# Fitting a minibinder to the loops of an acetylxylan esterase

How does a small protein grip a surface made mostly of loops, where arginines, lysines and a glutamate lie among scattered greasy patches? Charged and polar groups give up water when buried, so they need well-placed partners. That is the problem this site poses on acetylxylan esterase from Bacteroidota.

Target: MSQLRIKFLLFFLPGLCLFFNAPAQEFIPLWPEGKMPNSKGLTLEHKEERQRITQVKTPGMYAFWTSNEDNKGSAVLICPPGGYQKLTYHLAGFQWAKWFNTMGVNAFVLVYRLPNSPDLIEREKGPIQDAQRALKIIRNMASVRNIDPGKVGIVGASAGGHLASTLGTHFEDFSLIGDSIDRYSVRPDFMVLISAVINMGDFAHEGSVQAFLGADAGKEKRDYYSNEKQVTEQTPPTFLVHARNDNTVLVQNSIQFYNAMLEKGVDGSLHIFPYGRHSISLKNESAMLNYWTSLCENWLYEMGLLKQK

Starting 63-residue minibinder: SLEDFDDDGEDVPQTASQLYLQAKDLLPGLSPNDPIFVKVLTELLKPYLDDKQVKAVVEYYKK

Structure prediction before any mutation:
Amino acid sequence: MSQLRIKFLLFFLPGLCLFFNAPAQEFIPLWPEGKMPNSKGLTLEHKEERQRITQVKTPGMYAFWTSNEDNKGSAVLICPPGGYQKLTYHLAGFQWAKWFNTMGVNAFVLVYRLPNSPDLIEREKGPIQDAQRALKIIRNMASVRNIDPGKVGIVGASAGGHLASTLGTHFEDFSLIGDSIDRYSVRPDFMVLISAVINMGDFAHEGSVQAFLGADAGKEKRDYYSNEKQVTEQTPPTFLVHARNDNTVLVQNSIQFYNAMLEKGVDGSLHIFPYGRHSISLKNESAMLNYWTSLCENWLYEMGLLKQK
Amino acid sequence: SLEDFDDDGEDVPQTASQLYLQAKDLLPGLSPNDPIFVKVLTELLKPYLDDKQVKAVVEYYKK
Repeated sequence: MSQLRIKFLLFFLPGLCLFFNAPAQEFIPLWPEGKMPNSKGLTLEHKEERQRITQVKTPGMYAFWTSNEDNKGSAVLICPPGGYQKLTYHLAGFQWAKWFNTMGVNAFVLVYRLPNSPDLIEREKGPIQDAQRALKIIRNMASVRNIDPGKVGIVGASAGGHLASTLGTHFEDFSLIGDSIDRYSVRPDFMVLISAVINMGDFAHEGSVQAFLGADAGKEKRDYYSNEKQVTEQTPPTFLVHARNDNTVLVQNSIQFYNAMLEKGVDGSLHIFPYGRHSISLKNESAMLNYWTSLCENWLYEMGLLKQK
Repeated sequence: SLEDFDDDGEDVPQTASQLYLQAKDLLPGLSPNDPIFVKVLTELLKPYLDDKQVKAVVEYYKK
């Protein structure tokens, strides 16, 4: 058979065709079978619409390893946005992972359980447990993959930024199941927060609050998950970027978090741009906003996260 | 505005912006009003947005 006929046939046999030309993106499940915490034991179907996950069957992460030659010895866990109602894991997950790979940073795109899952006992703990477990798994793989386990950060946009900053402000481990993975820290070593949901009070994105906490959440839970109110000296160094004209997630979210960082002596950088709305990405319509990626890259470099020895 | 078509996902304006910029890179110098540009942008948007949202995004960038 000619090369063209082989390629044509393999292209129309999904699952097998991709084996020869483009290997499937590595997916690392978070939990051993039967050991997923906070589960009612239901069997869920994976649901996805227009490349956004709307129901998670198997929480896990897609691994984007660097080449050995490019490896700078750091890693990031990327929490996709989607208002805690969906995961925009292609355009705001995989593309971001590839950007980190261009800097020599190993990247992992988290598929976290959504709070509306019918399988969750405590709705808000699902995303948190999955992010915590993912960080521990990355640290467990670190020595074999030439990653410094002290250089594992977390990245999130919008509601994914709320999940990311929750791990940077809340250090109780809700992900313990008694296996060897539980020996690792759940604290991220650094954070990158993009148009992040942070406050769940006066400047809240109410869609994310209702998704994360439910419609009847009281003041105590809103305050506990208003992450600017939970910053301590243990909160890792943090890079924040936000558009002044973001009318979906108000810029006060990033301002309040940065102010709390100043009060607690937490290192970091805040960048507010006049334009961008809730659309900050790797390439932007605003020319000024496009500098945010180089600011982030240089911040990571100065933090020692992009240096080979 | 594009936010009016965002159904709690927080991502229609971001999706629109990314794919609009991709269309500009594919068709340098072509106006967003050009039928070729509209066709290319429509095809880029379809995997991510429903028909109503696609039409809203195309109209948004014609201005």

All structures and binding effects here are computed predictions, with no experimental measurement behind them. Swaps always name binder residues, and each trial builds on the current lead, the best design so far.

## The acidic loop and the helix contacts

Trial 1 is E3H/D25E/L49I. Loop residue E3 grazes target T248 and R277, D25 in helix 1 pairs with target K283, and loop residue L49 makes a backbone hydrogen bond to target R50. Is this variant worse at binding than the current lead?

Prediction: yes, far worse. No reliable pose emerges. Lost charge, a longer acid or a branched side chain could each contribute.

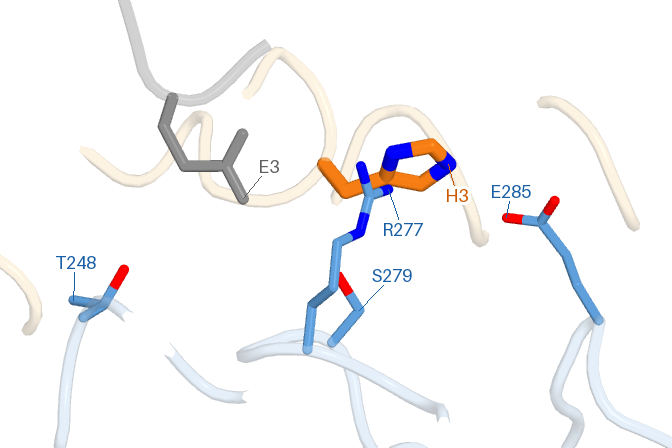
E3H overlaid on the starting pose near target T248, R277 and E285, with the old side chain gray, the new one orange and target residues blue. Here and below, any dashes link polar atoms that lie close in one sampled model; some don't hold up in repeat predictions, and the text doesn't count them.

Trial 2 is D7Y/Y48T. Loop residue D7 forms a salt bridge with target K86. Y48, in helix 2, rests against target Q51 and L91 and bonds through its backbone to R52. In what direction, if any, would binding move?

Prediction: sharply downward. The binder finds no convincing placement, plausibly because tyrosine cannot replace the charge and threonine cannot cover the ring's surface.

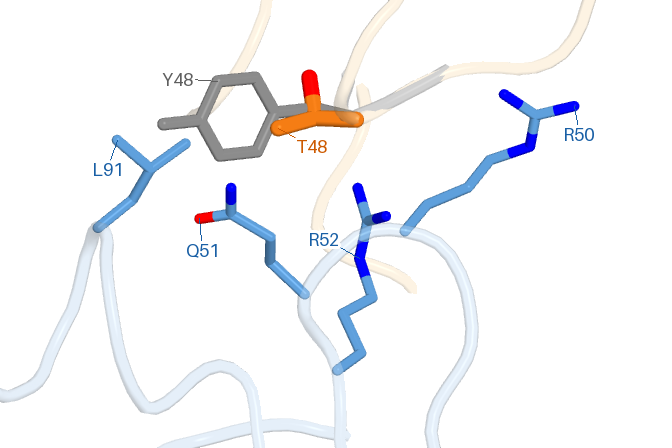
Y48T overlaid on the starting pose beside target Q51, R52 and L91.

Trial 3 is Q14L/L49F/Y61M. Q14, in helix 1, hydrogen-bonds to target S279 and I280. L49 holds target R50, and Y61 in helix 3 lies against and bonds to target E285. Is the combination likely to harm binding?

Prediction: yes, badly. The pose is uncertain. Methionine lacks the hydroxyl that suits a carboxylate, but no single swap can be blamed.

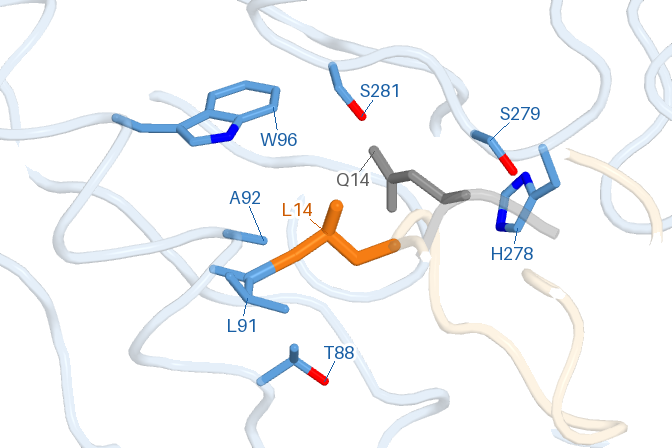
Q14L near target L91, H278, S279 and S281.

Trial 4 is G9R/Q18I/K46I. Loop residue G9 brushes target G82, G83 and K86. Q18, in helix 1, bonds to target S281, and K46 in helix 2 skims target R50. Is the variant a stronger binder or a weaker one?

Prediction: much weaker, with no dependable pose. Arginine may crowd the space around glycine, and isoleucine cannot make glutamine's side-chain bond.

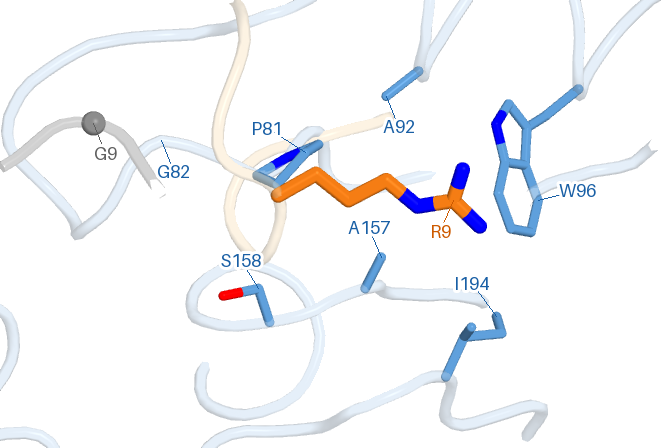
G9R overlaid on the starting pose near target P81, G82, W96 and S158.

Trial 5 is D8Q/L49S/Y61H. Loop residue D8 lightly contacts target G82 and Q85, while L49 and Y61 hold target R50 and E285. Does this variant bind worse than the current lead?

Prediction: yes, by far. Its position is unresolved. Histidine's shorter reach may matter, as may the loss of an acid or of leucine's bulk.

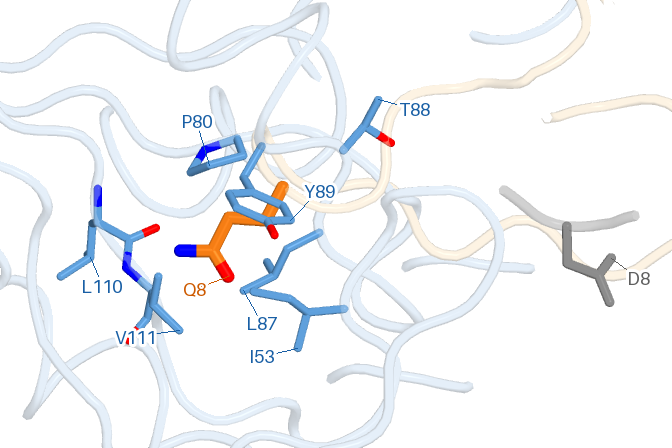
D8Q overlaid on the starting pose near target P80, L87, T88 and Y89.

## Around the target's arginines

Trial 6 is D11L/Y20I/P47D. In helix 1, D11 pairs with target R52 and bonds to T88, while Y20 grazes target E285. P47, in helix 2, brushes target R50 and Q51. Which way would binding move?

Prediction: steeply downward. No firm pose appears. One suspect is leucine, which can make neither of aspartate's polar interactions.

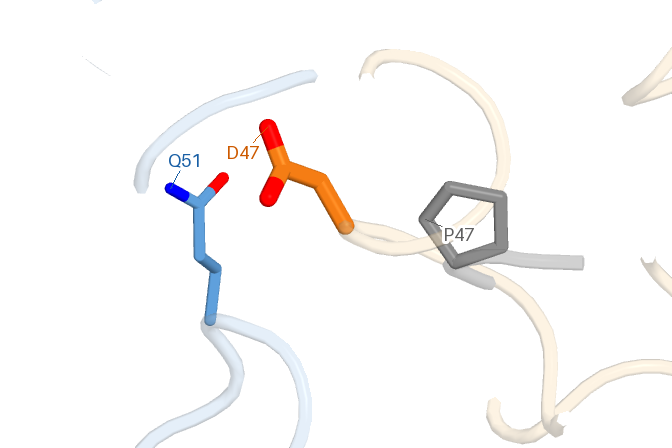
P47D beside target Q51.

Trial 7 is K46Y/D50Y. Both K46 and the binder's loop residue D50 make only glancing contact with target R50. Are two tyrosines likely to harm binding?

Prediction: yes, severely. The complex has no trustworthy arrangement, and such faint original contacts do not explain why.

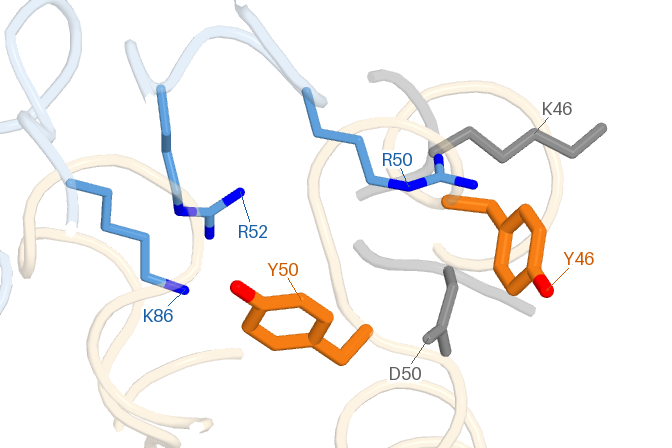
K46Y/D50Y overlaid on the starting pose near target R50, R52 and K86.

## The pocket and the start of helix 1

Trial 8 is E10W/L21F/P47K. Loop residue E10 sits against target G83 and H205 and bonds to S158. L21, in helix 1, covers target K283, N284 and E285, and P47 skims target R50 and Q51. Is this binder stronger or weaker?

Prediction: neither; it is about equivalent, so the current lead stays. The pose shifts, and W10 nestles against target P81, W96, A157, H278 and S279. F21 no longer covers target E285, and K47 remains peripheral. Binder Q14 gains contact with target L91 but loses its bond to I280, while binder S17 releases target E285. The gains and losses may cancel.

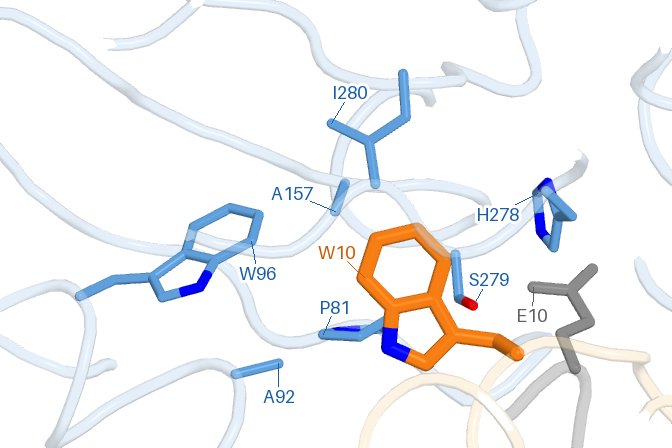
E10W among target P81, W96, A157, H278 and S279.

Trial 9 is E10A/T15I. E10 bonds to target S158, and T15 in helix 1 leans on target L91. Is this variant worse at binding than the current lead?

Prediction: no, it is far better, and both swaps are carried forward. A10 only brushes target H205, T248 and H278, while I15 keeps the L91 contact. Binder G9 gains a backbone bond with target G83, and binder Q18 reaches target L91, although Q14 loses its backbone bond to target S279. Alanine may avoid burying a charge without adding tryptophan's bulk, and isoleucine offers leucine a greasier partner. The credit cannot be divided.

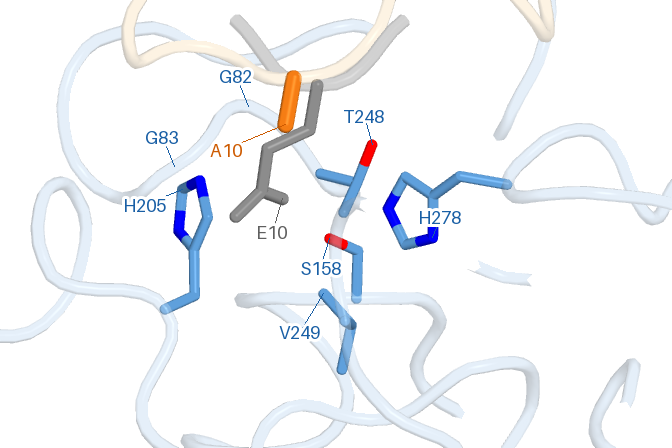
E10A near target G83, S158, H205 and H278.

Trial 10 is D11G/I15L. D11 holds target R52 and T88, and I15 rests on target L91. In what direction would binding move?

Prediction: far downward. G11 merely grazes target L91, which L15 still contacts. Binder A10 and Q18 gain bonds to target R52 and Q95, but binder G9, P13 and Q18 lose theirs to target G83, S279 and L91. Together with trial 6, this suggests that aspartate anchors the helix, though neither trial isolates it.

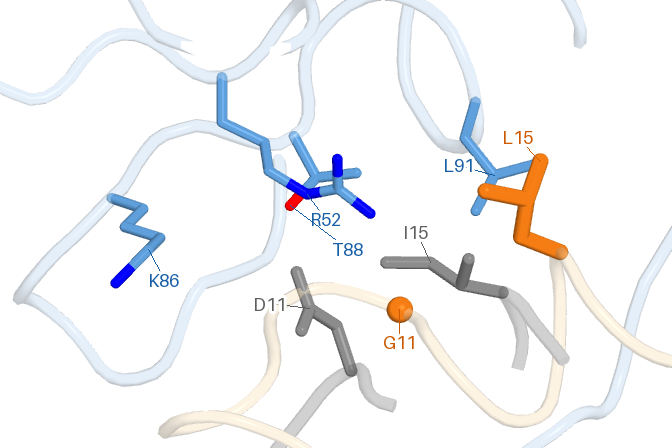
D11G/I15L beside target R52, K86, T88 and L91.

## The two flanks

Trial 11 is K46P/P47F/L49K. In the current lead, K46 and L49 both bond to target R50 through the backbone, with P47 loosely alongside. Is this set likely to harm binding?

Prediction: yes, greatly. No credible pose results. Proline may distort helix 2, and lysine at 49 could repel the target's arginines.

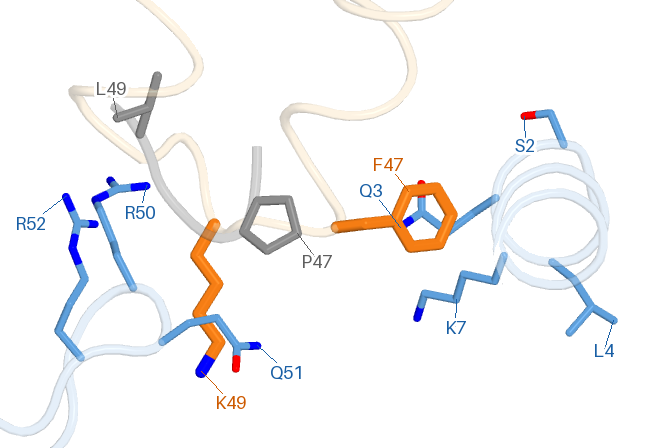
P47F/L49K overlaid on the current lead's pose near target R50, Q51 and R52.

Trial 12 is L21I/P47F/Y61E. L21 spans target K283 through E285, P47 skims target R50 and Q51, and Y61 bonds to target E285. Is the variant a stronger binder or a weaker one?

Prediction: much weaker. I21 loses target N284, and F47 makes only faint contacts. E61 puts a negative charge close to target E285, and binder S17 loses its bond there. Repulsion is a plausible cause.

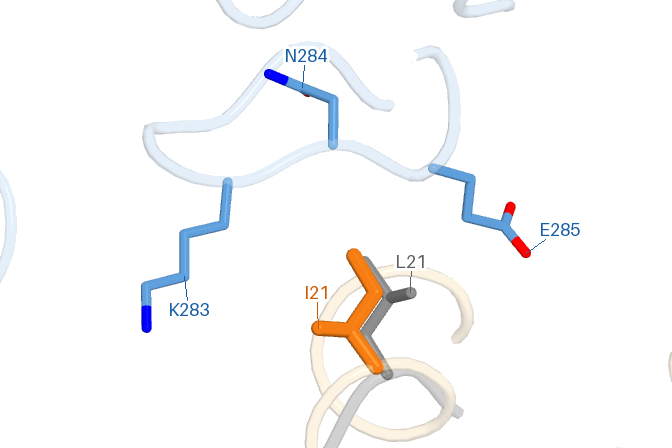
L21I against target K283, N284 and E285.

Trial 13 is D8M/P47R/Y48L. D8 now lies against target Q85 and G207, P47 borders target R50, and Y48 covers target Q51 and L91. Does this variant bind worse than the current lead?

Prediction: yes, far worse, without a settled pose. Removing an acid and adding arginine may suit this basic region poorly, and leucine lacks tyrosine's broad face.

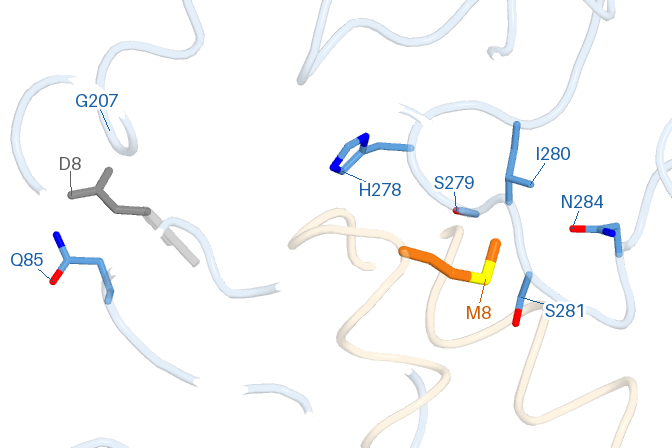
D8M overlaid on the current lead's pose near target Q85, G207 and H278.

Trial 14 is Y20K/E43Y/L44E. Y20 now rests on target E285, while E43 and L44 in helix 2 have no steady target partner. Which way would binding move?

Prediction: strongly downward. The placement is doubtful, even though lysine could pair with glutamate. Losing the ring or disturbing the binder's own fold might be responsible.

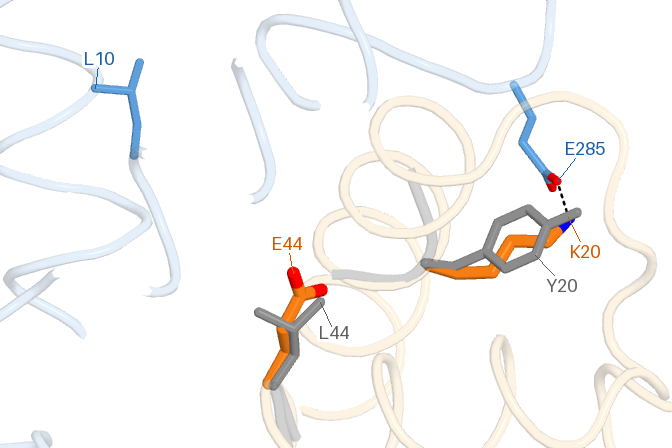
Y20K/L44E with target L10 and E285.

Trial 15 is Q14L/Y20W/L49F. Q14 lies against target S279, Y20 against target E285, and L49 bonds to target R50. Is the combination likely to harm binding?

Prediction: no, it is likely beneficial, and all three swaps are kept. The new residues preserve those contacts. Binder I15 adds packing against target T88, and binder Q18 trades its L91 contacts and S281 bond for a bond to the target's K283 backbone. Larger nonpolar surfaces may improve the fit. Q14L and L49F also appear in trial 3, which casts suspicion on Y61M, although the backgrounds differ.

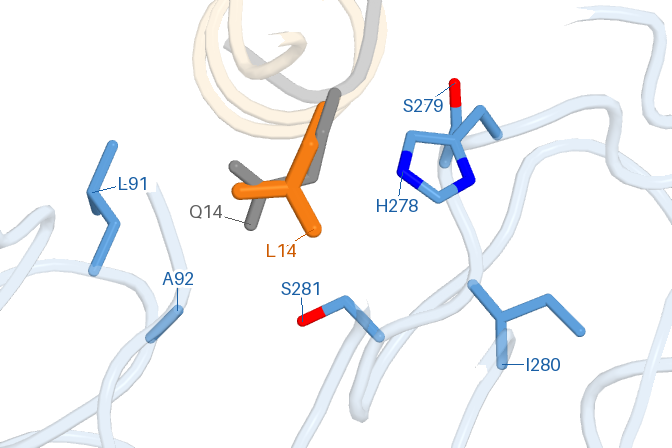
Q14L beside target L91, H278, S279 and I280.

## The whole interface

The best design is E10A/Q14L/T15I/Y20W/L49F. It has a confident modelled interface and is predicted to bind far better than the start.

Final sequence: SLEDFDDDGADVPLIASQLWLQAKDLLPGLSPNDPIFVKVLTELLKPYFDDKQVKAVVEYYKK

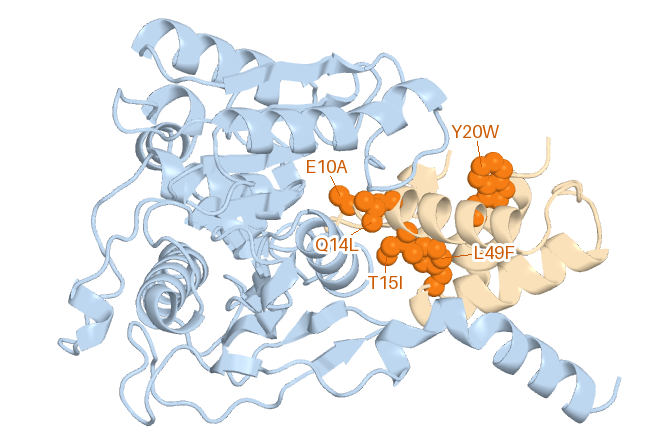
The final complex, with the target pale blue, the binder pale orange and the changed side chains as orange spheres.

What does this target want? The predictions favor binder acids facing its basic residues: E3 with R277, D7 with K86, D11 with R52 and D25 with K283. They favor small residues at binder positions 9 and 10, and nonpolar L14, I15 and L21 against target S279, L91 and the K283 loop.

Around target E285, they favor hydrogen bonds from binder S17 and Y61, with an aromatic ring at 20. Binder Q18 supplies another polar link. On the other flank, they favor tyrosine at binder position 48 and intact backbone bonds from 46, 48 and 49 to target R50 and R52.

They discourage removing the acid at binder position 11, replacing the rings at 48 and 61, or placing an acid beside target E285. Because every trial combines swaps, these preferences remain inferences.